Researcher: The target is a bacterial orphan protein, or possibly one domain of it: MVSKPNQIQTTSQYGLGDPDARFCVYVANRPPMLEYQALAQIQPLCRGEIALINQACGNGWRKVFNVYAKLLFALPQTPLFTFHQHAASWQDYRDSRLLQNGSDTALLFSAPQLEPVTDRIHIIAGRTFAKALLEQGLAAQLQWLTAEFAIDKRQRLLVCPYFDYRQLNNEKIDYLVSLIRQLETF

The starting design is a 64-residue minibinder: DRAERIRIMIEVLEIALENGGRYPSLNPSSPDGLEDLSPGERRRRTKQINAALAILRAMLRALE

Predicted starting complex, target first:
């Protein structure tokens, strides 16, 4: 057995959302506002703060939040995934719960911390970012299912396209939901 | 705390408005320690910052 010498194990995680989130999405870039560029922790958002980021950081971030909320609302309601219970629509969920304290959701700018005895689900948004993380020592054994989607069931880890309507359209969201369901069953 | 965090964000954005919409830059070649933005980029940023300030001030009122 060969150990990887440059394993990525950050001592802290930083991003937006619930510090105790089980549903974790990882993106390569931070919103270009000083508050978010300087984060050293997982910061819960306040009500209205998604609209703030949309206004201050540009339309690309609006797409990220919209796609995130759409994904959560495409998940079937199960004891593990109760996002439907908190809002009547994905738009209402985006505005009232997404990435807030207690939401069970996070958008992280640090590398995944993969621990074998956690019920967290890790989703790396972007094939290029996922490959960079592997080169930096992310301890994952990805099985590439398509050019854009990969899975490591042991680590409860998925790779998908970036959160942009053109890259992660509704059909691909449905496929991603099916992959998330595979992690849930074992 | 939330309110203090919002006040700090307001202050940072107000300072950026005074500087043509430019945030601090760590680039040592920056002529005044600020981002290198074109006049068009400064105008777009200024509109974005003013919209963000309106939201932040409403958020602060809701906490007070």
């Amino acid at each position: 057995m060969v150990s990887k010498p440059n394993q990525i194990q950050t001592t802290s995680q930083y991003g937006l959302g619930d510090p105790d989130a089980r549903f974790c999405v990882y993106v390569a870039n931070r919103p270009p506002m000083l508050e978010y560029q300087a984060l050293a922790q997982i910061q819960p958002l306040c009500r209205g703060e998604i609209a703030l980021i949309n206004q201050a950081c540009g339309n690309g971030w609006r797409k990220v939040f919209n796609v995130y909320a759409k994904l959560l609302f495409a998940l079937p309601q199960t004891p593990l995934f109760t996002f439907h219970q908190h809002a009547a629509s994905w738009q209402d969920y985006r505005d009232s719960r997404l990435l807030q304290n207690g939401s069970d959701t996070a958008l992280l700018f640090s590398a995944p911390q993969l621990e074998p005895v956690t019920d967290r689900i890790h989703i790396i948004a972007g094939r290029t970012f996922a490959k960079a993380l592997l080169e930096q020592g992310l301890a994952a054994q990805l099985q590439w299912l398509t050019a854009e989607f990969a899975i490591d069931k042991r680590q409860r880890l998925l790779v998908c396209p970036y959160f942009d309507y053109r890259q992660l359209n509704n059909e691909k969201i449905d496929y991603l939901v099916s992959l998330i369901r595979q992690l849930e069953t074992f | 705390d939330r309110a203090e965090r919002i006040r700090i964000m307001i202050e940072v954005l107000e300072i950026a408005l005074e500087n043509g919409g430019r945030y601090p830059s760590l680039n040592p070649s920056s002529p005044d320690g600020l981002e290198d933005l074109s006049p068009g980029e400064r105008r777009r940023r200024t509109k974005q910052i003013n919209a963000a300030l309106a939201i932040l001030r409403a958020m602060l009122r809701a906490l007070e």

How does it sit?

Modeller: Every structure and binding outcome here is computed, not measured. On the binder's first helix, R2 touches target C46, R5 forms salt bridges with target E35 and E49, and M9, V12 and L13 cover the target's M33 to E35 stretch. Binder loop residues Y23 and P24 meet target M33 and L34. From the second helix, I55, L56 and M59 lie along the target helix carrying E49, A51, L52 and Q55.

Researcher: Is the binder improved by R5->W?

Modeller: It appears not; predicted binding is about the same. The salt bridges go, but tryptophan packs on target C46, E49 and L52, and binder L26 gains contact with target L34 and A38. The new packing may offset the lost charge pairing. The starting design remains the current lead.

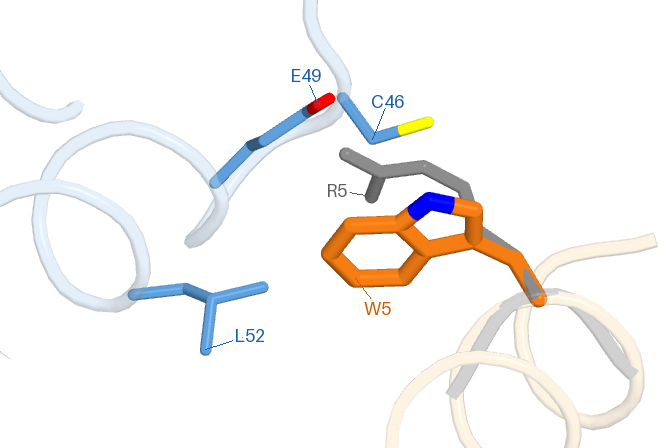
R5->W beside target C46, E49 and L52, with the old binder laid onto the new pose, the old side chain gray, the new one orange and target residues blue. In every panel, a dashed line is a polar contact in that particular model; the description keeps to bonds found in a majority of the models.

Researcher: Does M9->V make a stronger binder than the current lead, or a weaker one?

Modeller: A much weaker one, by prediction. Methionine packs on target M33 and E35, while the mutant has no reliable pose. Short, branched valine probably cannot reach as far. We keep M9.

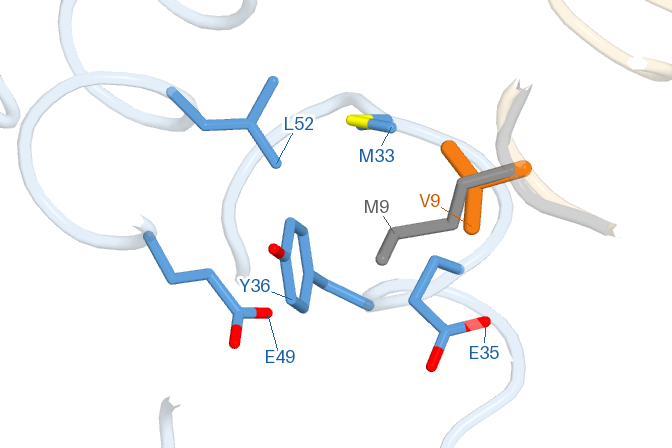
M9->V laid onto the earlier pose, near target M33, E35 and L52.

Researcher: Should I prioritize Q48->R when choosing which binders to make?

Modeller: Yes; predicted binding rises. Glutamine only grazes target Q55, A56 and G58. Arginine packs on Q55 and hydrogen-bonds to the backbone of target N54 and Q55. Its long chain and donor-rich tip seem well suited to carbonyls near the end of a helix. This mutant becomes the current lead.

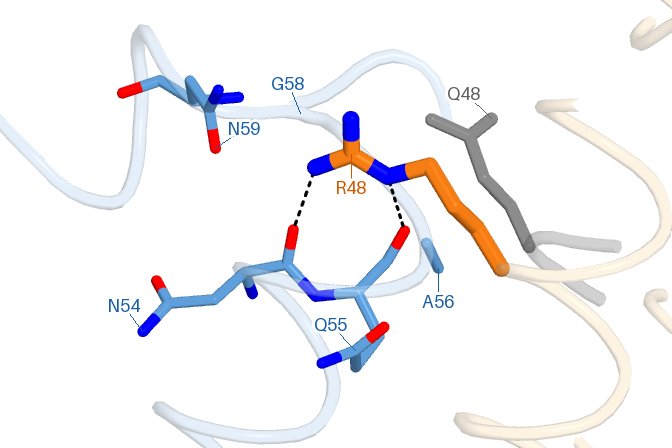
Q48->R beside target N54, Q55, A56 and G58.

Researcher: Do V12->N, Y23->F and A51->L together improve it?

Modeller: It appears not; predicted binding worsens sharply. Binder positions 12 and 51 still touch target L34 and Q55, respectively. Phenylalanine lacks tyrosine's hydroxyl, and the hydrogen bond to target A56's backbone disappears as the ring shifts from target P32 and A56 to M33. Binder R5 also loses its salt bridge to target E35. The polar losses could matter, but no single swap can be blamed, and none is kept.

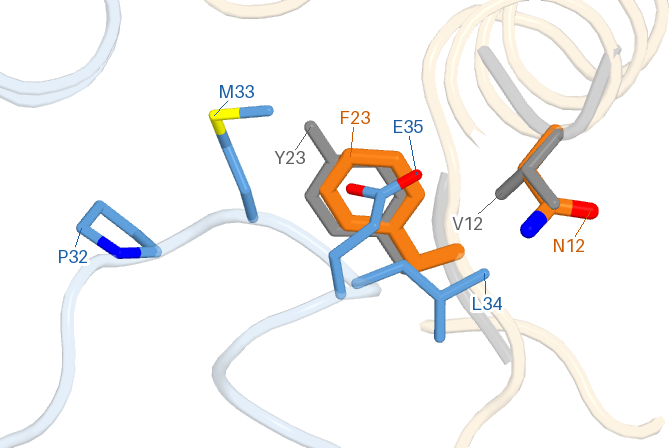
Y23->F and V12->N near target P32, M33, L34 and E35, with the old binder laid onto the new pose.

Researcher: Stronger or weaker with R48->K, A51->L and I55->M?

Modeller: Much weaker in the prediction, with no dependable pose. In the current lead, these positions grip target A51, L52, N54 and Q55. Lysine offers fewer hydrogen-bond donors, and the other swaps reshape the packing, but their effects cannot be separated. The current lead stands.

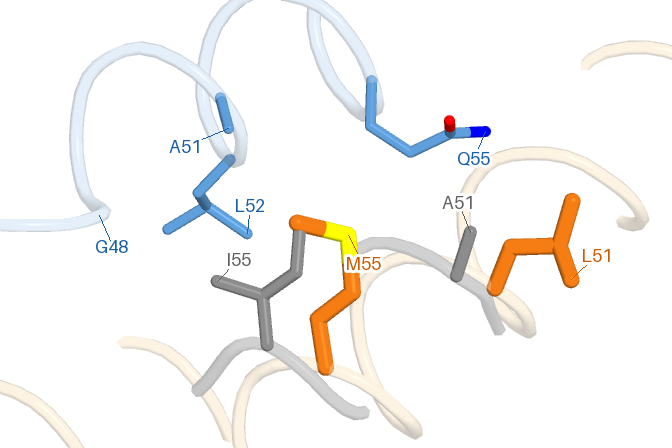
I55->M and A51->L beside target A51, L52 and Q55.

Researcher: Should I prioritize the mutant with V12->E, R44->Q and R61->A?

Modeller: Yes; predicted binding rises greatly. Valine packed only on target L34. Glutamate packs on M33 too, and hydrogen-bonds to the backbone of target L34 and E35, presumably accepting from exposed amide groups. Binder positions 44 and 61 make no lasting target contact before or after. E12 is therefore the likeliest contributor, though it is not isolated, and removing the arginines also changes overall charge. All three swaps enter the current lead.

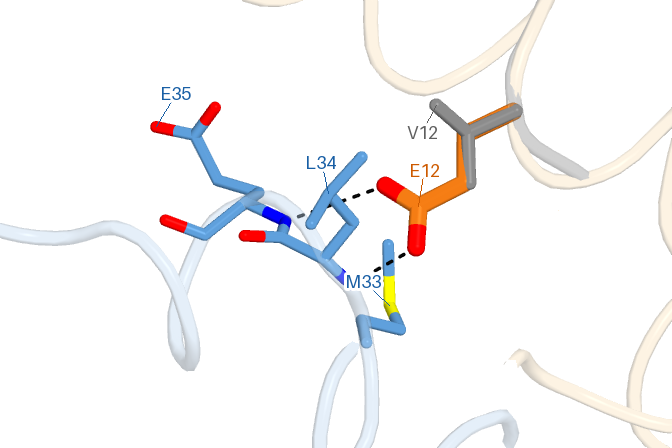
V12->E beside target M33, L34 and E35.

Researcher: Does M9->S improve the binder?

Modeller: It appears not; predicted binding is far worse. Serine hydrogen-bonds to target E35 but gives up methionine's packing on M33, E35 and L52, and binder M59 loses target E49. As with valine, a short side chain seems unable to fill this space. M9 stays.

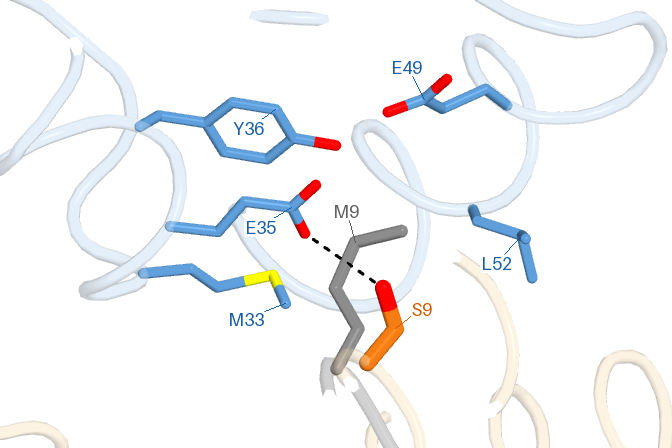
M9->S near target M33, E35 and L52.

Researcher: Which better describes M59->H, stronger or weaker?

Modeller: Far weaker, as modelled. Methionine lies over target G48 and E49, whereas histidine keeps only G48, and binder I55 loses target L52. A rigid, polar ring may follow this surface less well than a flexible chain. We keep M59.

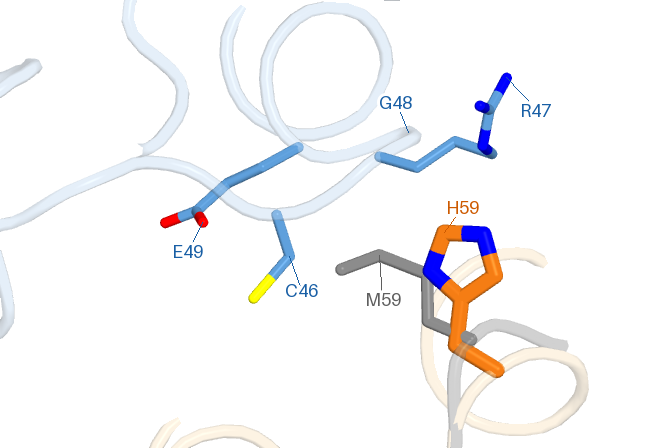
M59->H beside target G48 and E49.

Researcher: Is the combination of E12->A, R48->K and A51->M worth prioritizing?

Modeller: No; expected binding falls steeply. Alanine loses the backbone hydrogen bonds to target L34 and E35. Lysine packs on target A56 without arginine's bonds to N54 and Q55, and methionine only brushes Q55. Both backbone anchors go at once, which plausibly explains the fall without showing which matters more. The current lead is unchanged.

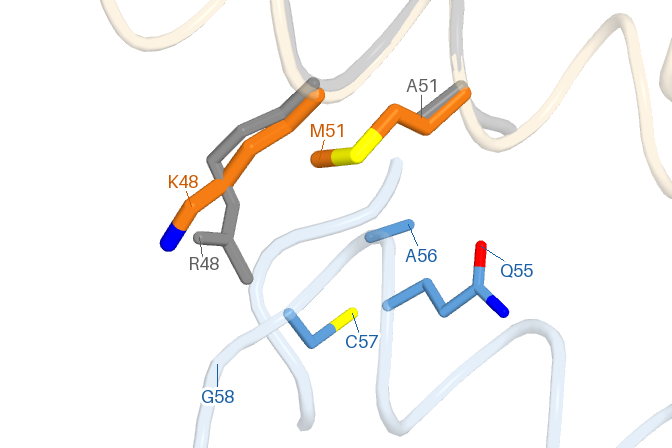
R48->K and A51->M near target Q55, A56 and G58, with the old binder laid onto the new pose.

Researcher: Is the binder improved by R2->Y, Y23->G and A52->I?

Modeller: It appears not; predicted binding is much poorer, and the pose is uncertain. In the current lead, binder R2 touches target C46, Y23 packs on target P32 and M33 and bonds to A56's backbone, and binder A52 rests on target A56. Glycine removes the ring and isoleucine adds bulk, but any of the swaps could be responsible. None is retained.

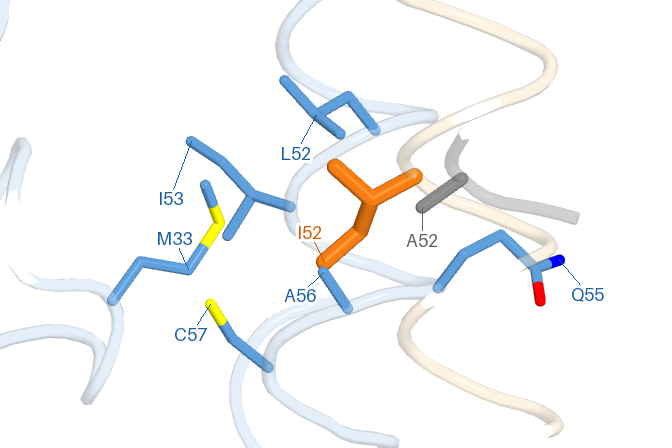
A52->I laid onto the earlier pose, near target L52, Q55 and A56.

Researcher: Does R48->E give a stronger or a weaker binder?

Modeller: A far weaker one, by prediction. Glutamate hardly reaches target Q55, and the backbone hydrogen bonds to N54 and Q55 vanish. A carboxylate cannot donate to carbonyls, which supports the idea that this site wants a long donor. R48 stays.

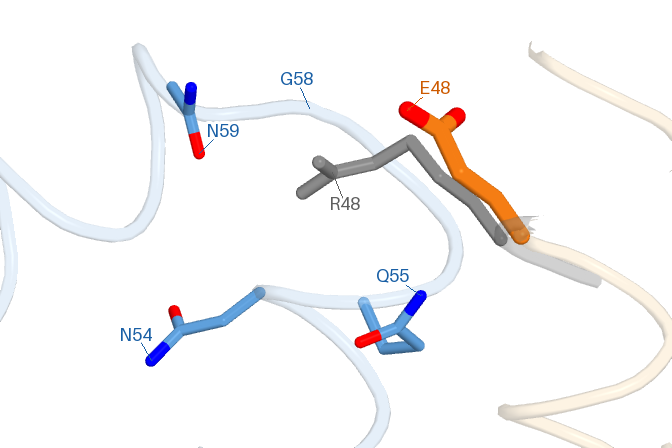
R48->E beside target N54, Q55 and G58.

Researcher: Should I prioritize R5->Q?

Modeller: No; predicted binding drops a long way. Glutamine still packs on target E35 but loses Q43 and the salt bridges to E35 and E49. Binder E12 also loses its bond to target E35's backbone. Unlike tryptophan in the starting design, glutamine brings no new packing that might compensate. We keep R5.

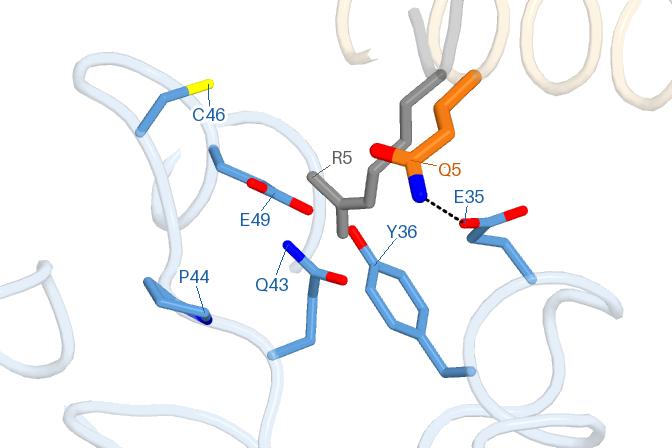
R5->Q near target E35, Q43 and E49.

Researcher: Do R48->V, A52->P and L56->I improve things?

Modeller: It appears not; modelled binding worsens greatly. Valine scarcely meets target Q55 and cannot make arginine's hydrogen bonds. Proline touches target Q55 and A56 but may strain the binder's helix, while isoleucine keeps the contact with target L52. Binder L26 gains packing on target L34, Q37 and A38, evidently not enough. The individual costs are unresolved, and the current lead holds.

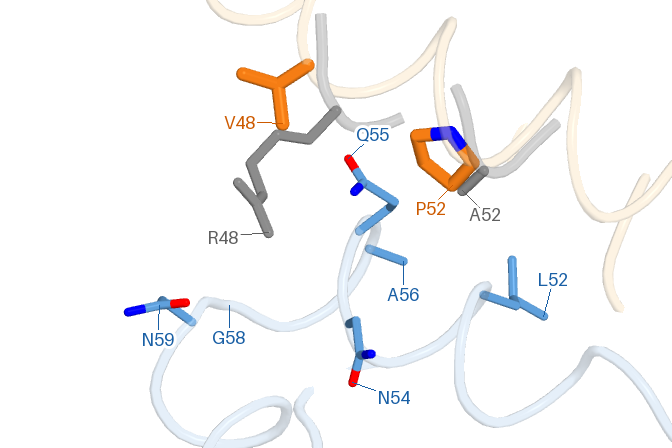
A52->P and R48->V near target N54, Q55 and A56.

Researcher: Stronger or weaker with R2->Y, E12->D and L56->N?

Modeller: Predicted to be much weaker, with no trustworthy pose. Aspartate may be too short to reach the target's L34 and E35 backbone, asparagine puts a polar group where leucine met target L52, and tyrosine replaces the arginine against target C46. The cause remains open, and the swaps are dropped.

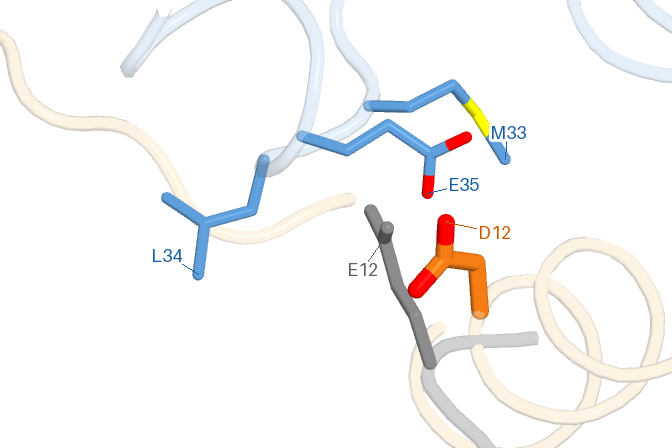
E12->D near target M33, L34 and E35.

Researcher: Does R5->I deserve priority?

Modeller: No; expected binding falls heavily. Isoleucine makes no persistent target contact, so the salt bridges go unreplaced. Binder M9 shifts from target L52 to Y36, E12 loses its bond to target E35, and binder R48 ends up near the like-charged target R62. Being hydrophobic seems insufficient without tryptophan's size. R5 stays.

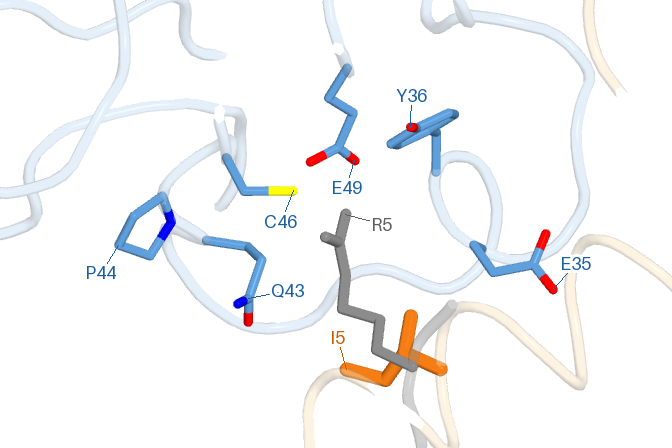
R5->I near target E35, Q43 and E49.

Researcher: Is the binder improved by E64->Q?

Modeller: It appears not; predicted binding is essentially unchanged. Neither side chain at the binder's C-terminus holds a contact with the target, so this charge seems to matter little. The current lead keeps E64.

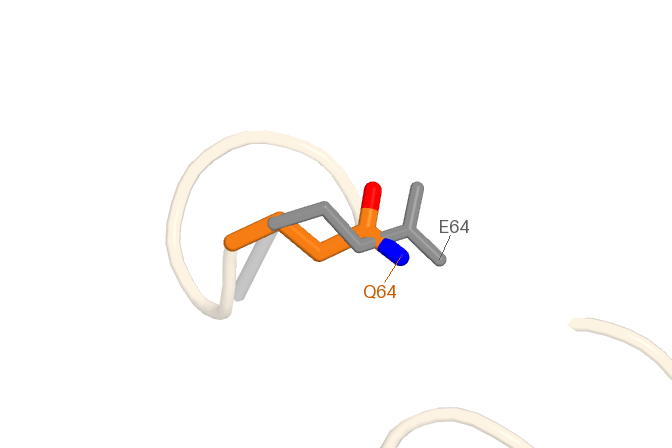
E64->Q, with no target residue close enough to draw.

Researcher: Which describes the mutant with R2->K, A51->L and A52->Y, stronger or weaker?

Modeller: Far weaker in the prediction, and it has no convincing pose. The binder's two alanines sat against target Q55 and A56, so larger groups might hold the helices apart. Lysine's effect near target C46 cannot be separated from that. We keep the current lead.

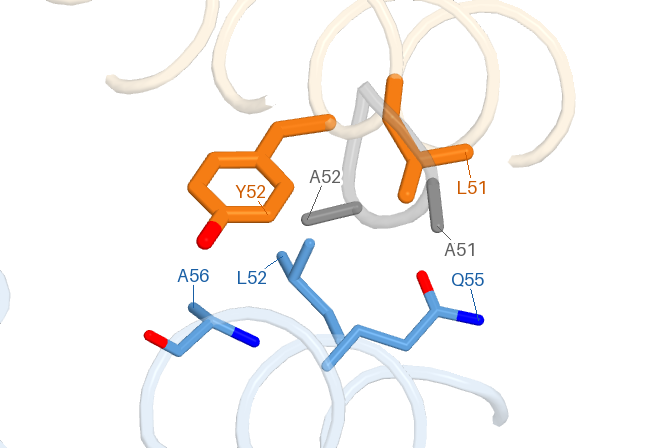
A52->Y and A51->L beside target L52, Q55 and A56.

Researcher: Should I prioritize A52->L?

Modeller: No; predicted binding falls sharply, again without a reliable pose. This swap isolates the position. Binder A52 packs directly on target A56, and leucine probably has no room there, which also fits the mutants carrying isoleucine or tyrosine. A52 stays.

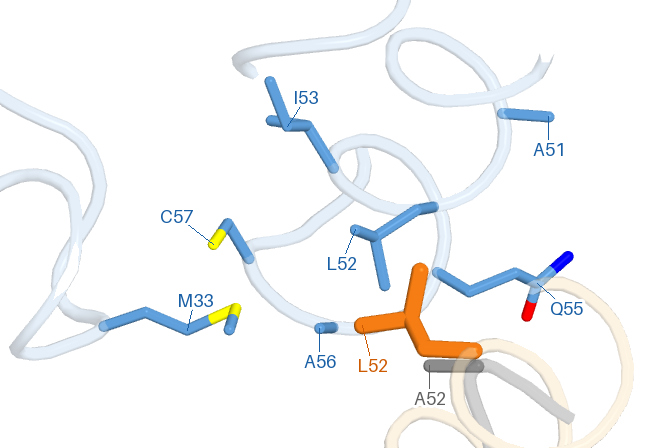
A52->L laid onto the earlier pose, near target L52, Q55 and A56.

Researcher: Which design is best overall?

Modeller: The one carrying V12->E, R44->Q, Q48->R and R61->A. It is predicted to bind far better than the start, and its modelled interface is confident. Its sequence is: DRAERIRIMIEELEIALENGGRYPSLNPSSPDGLEDLSPGERRQRTKRINAALAILRAMLAALE

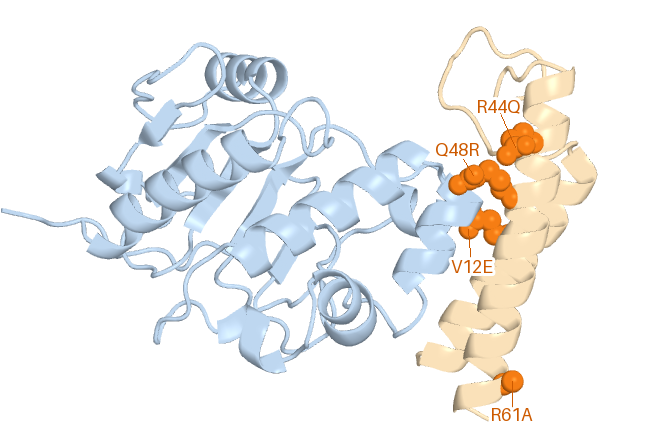
The whole final complex, with the target pale blue, the binder pale orange and side chains that differ from the start as orange spheres.

Researcher: What does this target want from a binder?

Modeller: The predictions favor hydrogen bonds to its backbone on either side of a hydrophobic core. Binder position 48 wants a long donor, arginine, for target N54 and Q55. Position 12 favors glutamate against target L34 and E35, though that evidence comes from combined swaps. Binder R5 pairs with target E35 and E49, and only tryptophan held level there, in the starting design.

For packing, the predictions favor long, flexible methionines at binder positions 9 and 59 and a small alanine at 52. Binder L13, Y23, A51, I55 and L56 complete the surface over target P32, M33, A51, L52, Q55 and A56, and binder R2 touches target C46, but none was changed alone. On the binder, the predictions argue against short side chains at 9, glutamine or isoleucine at 5, an acid at 48, bulk at 52 and histidine at 59.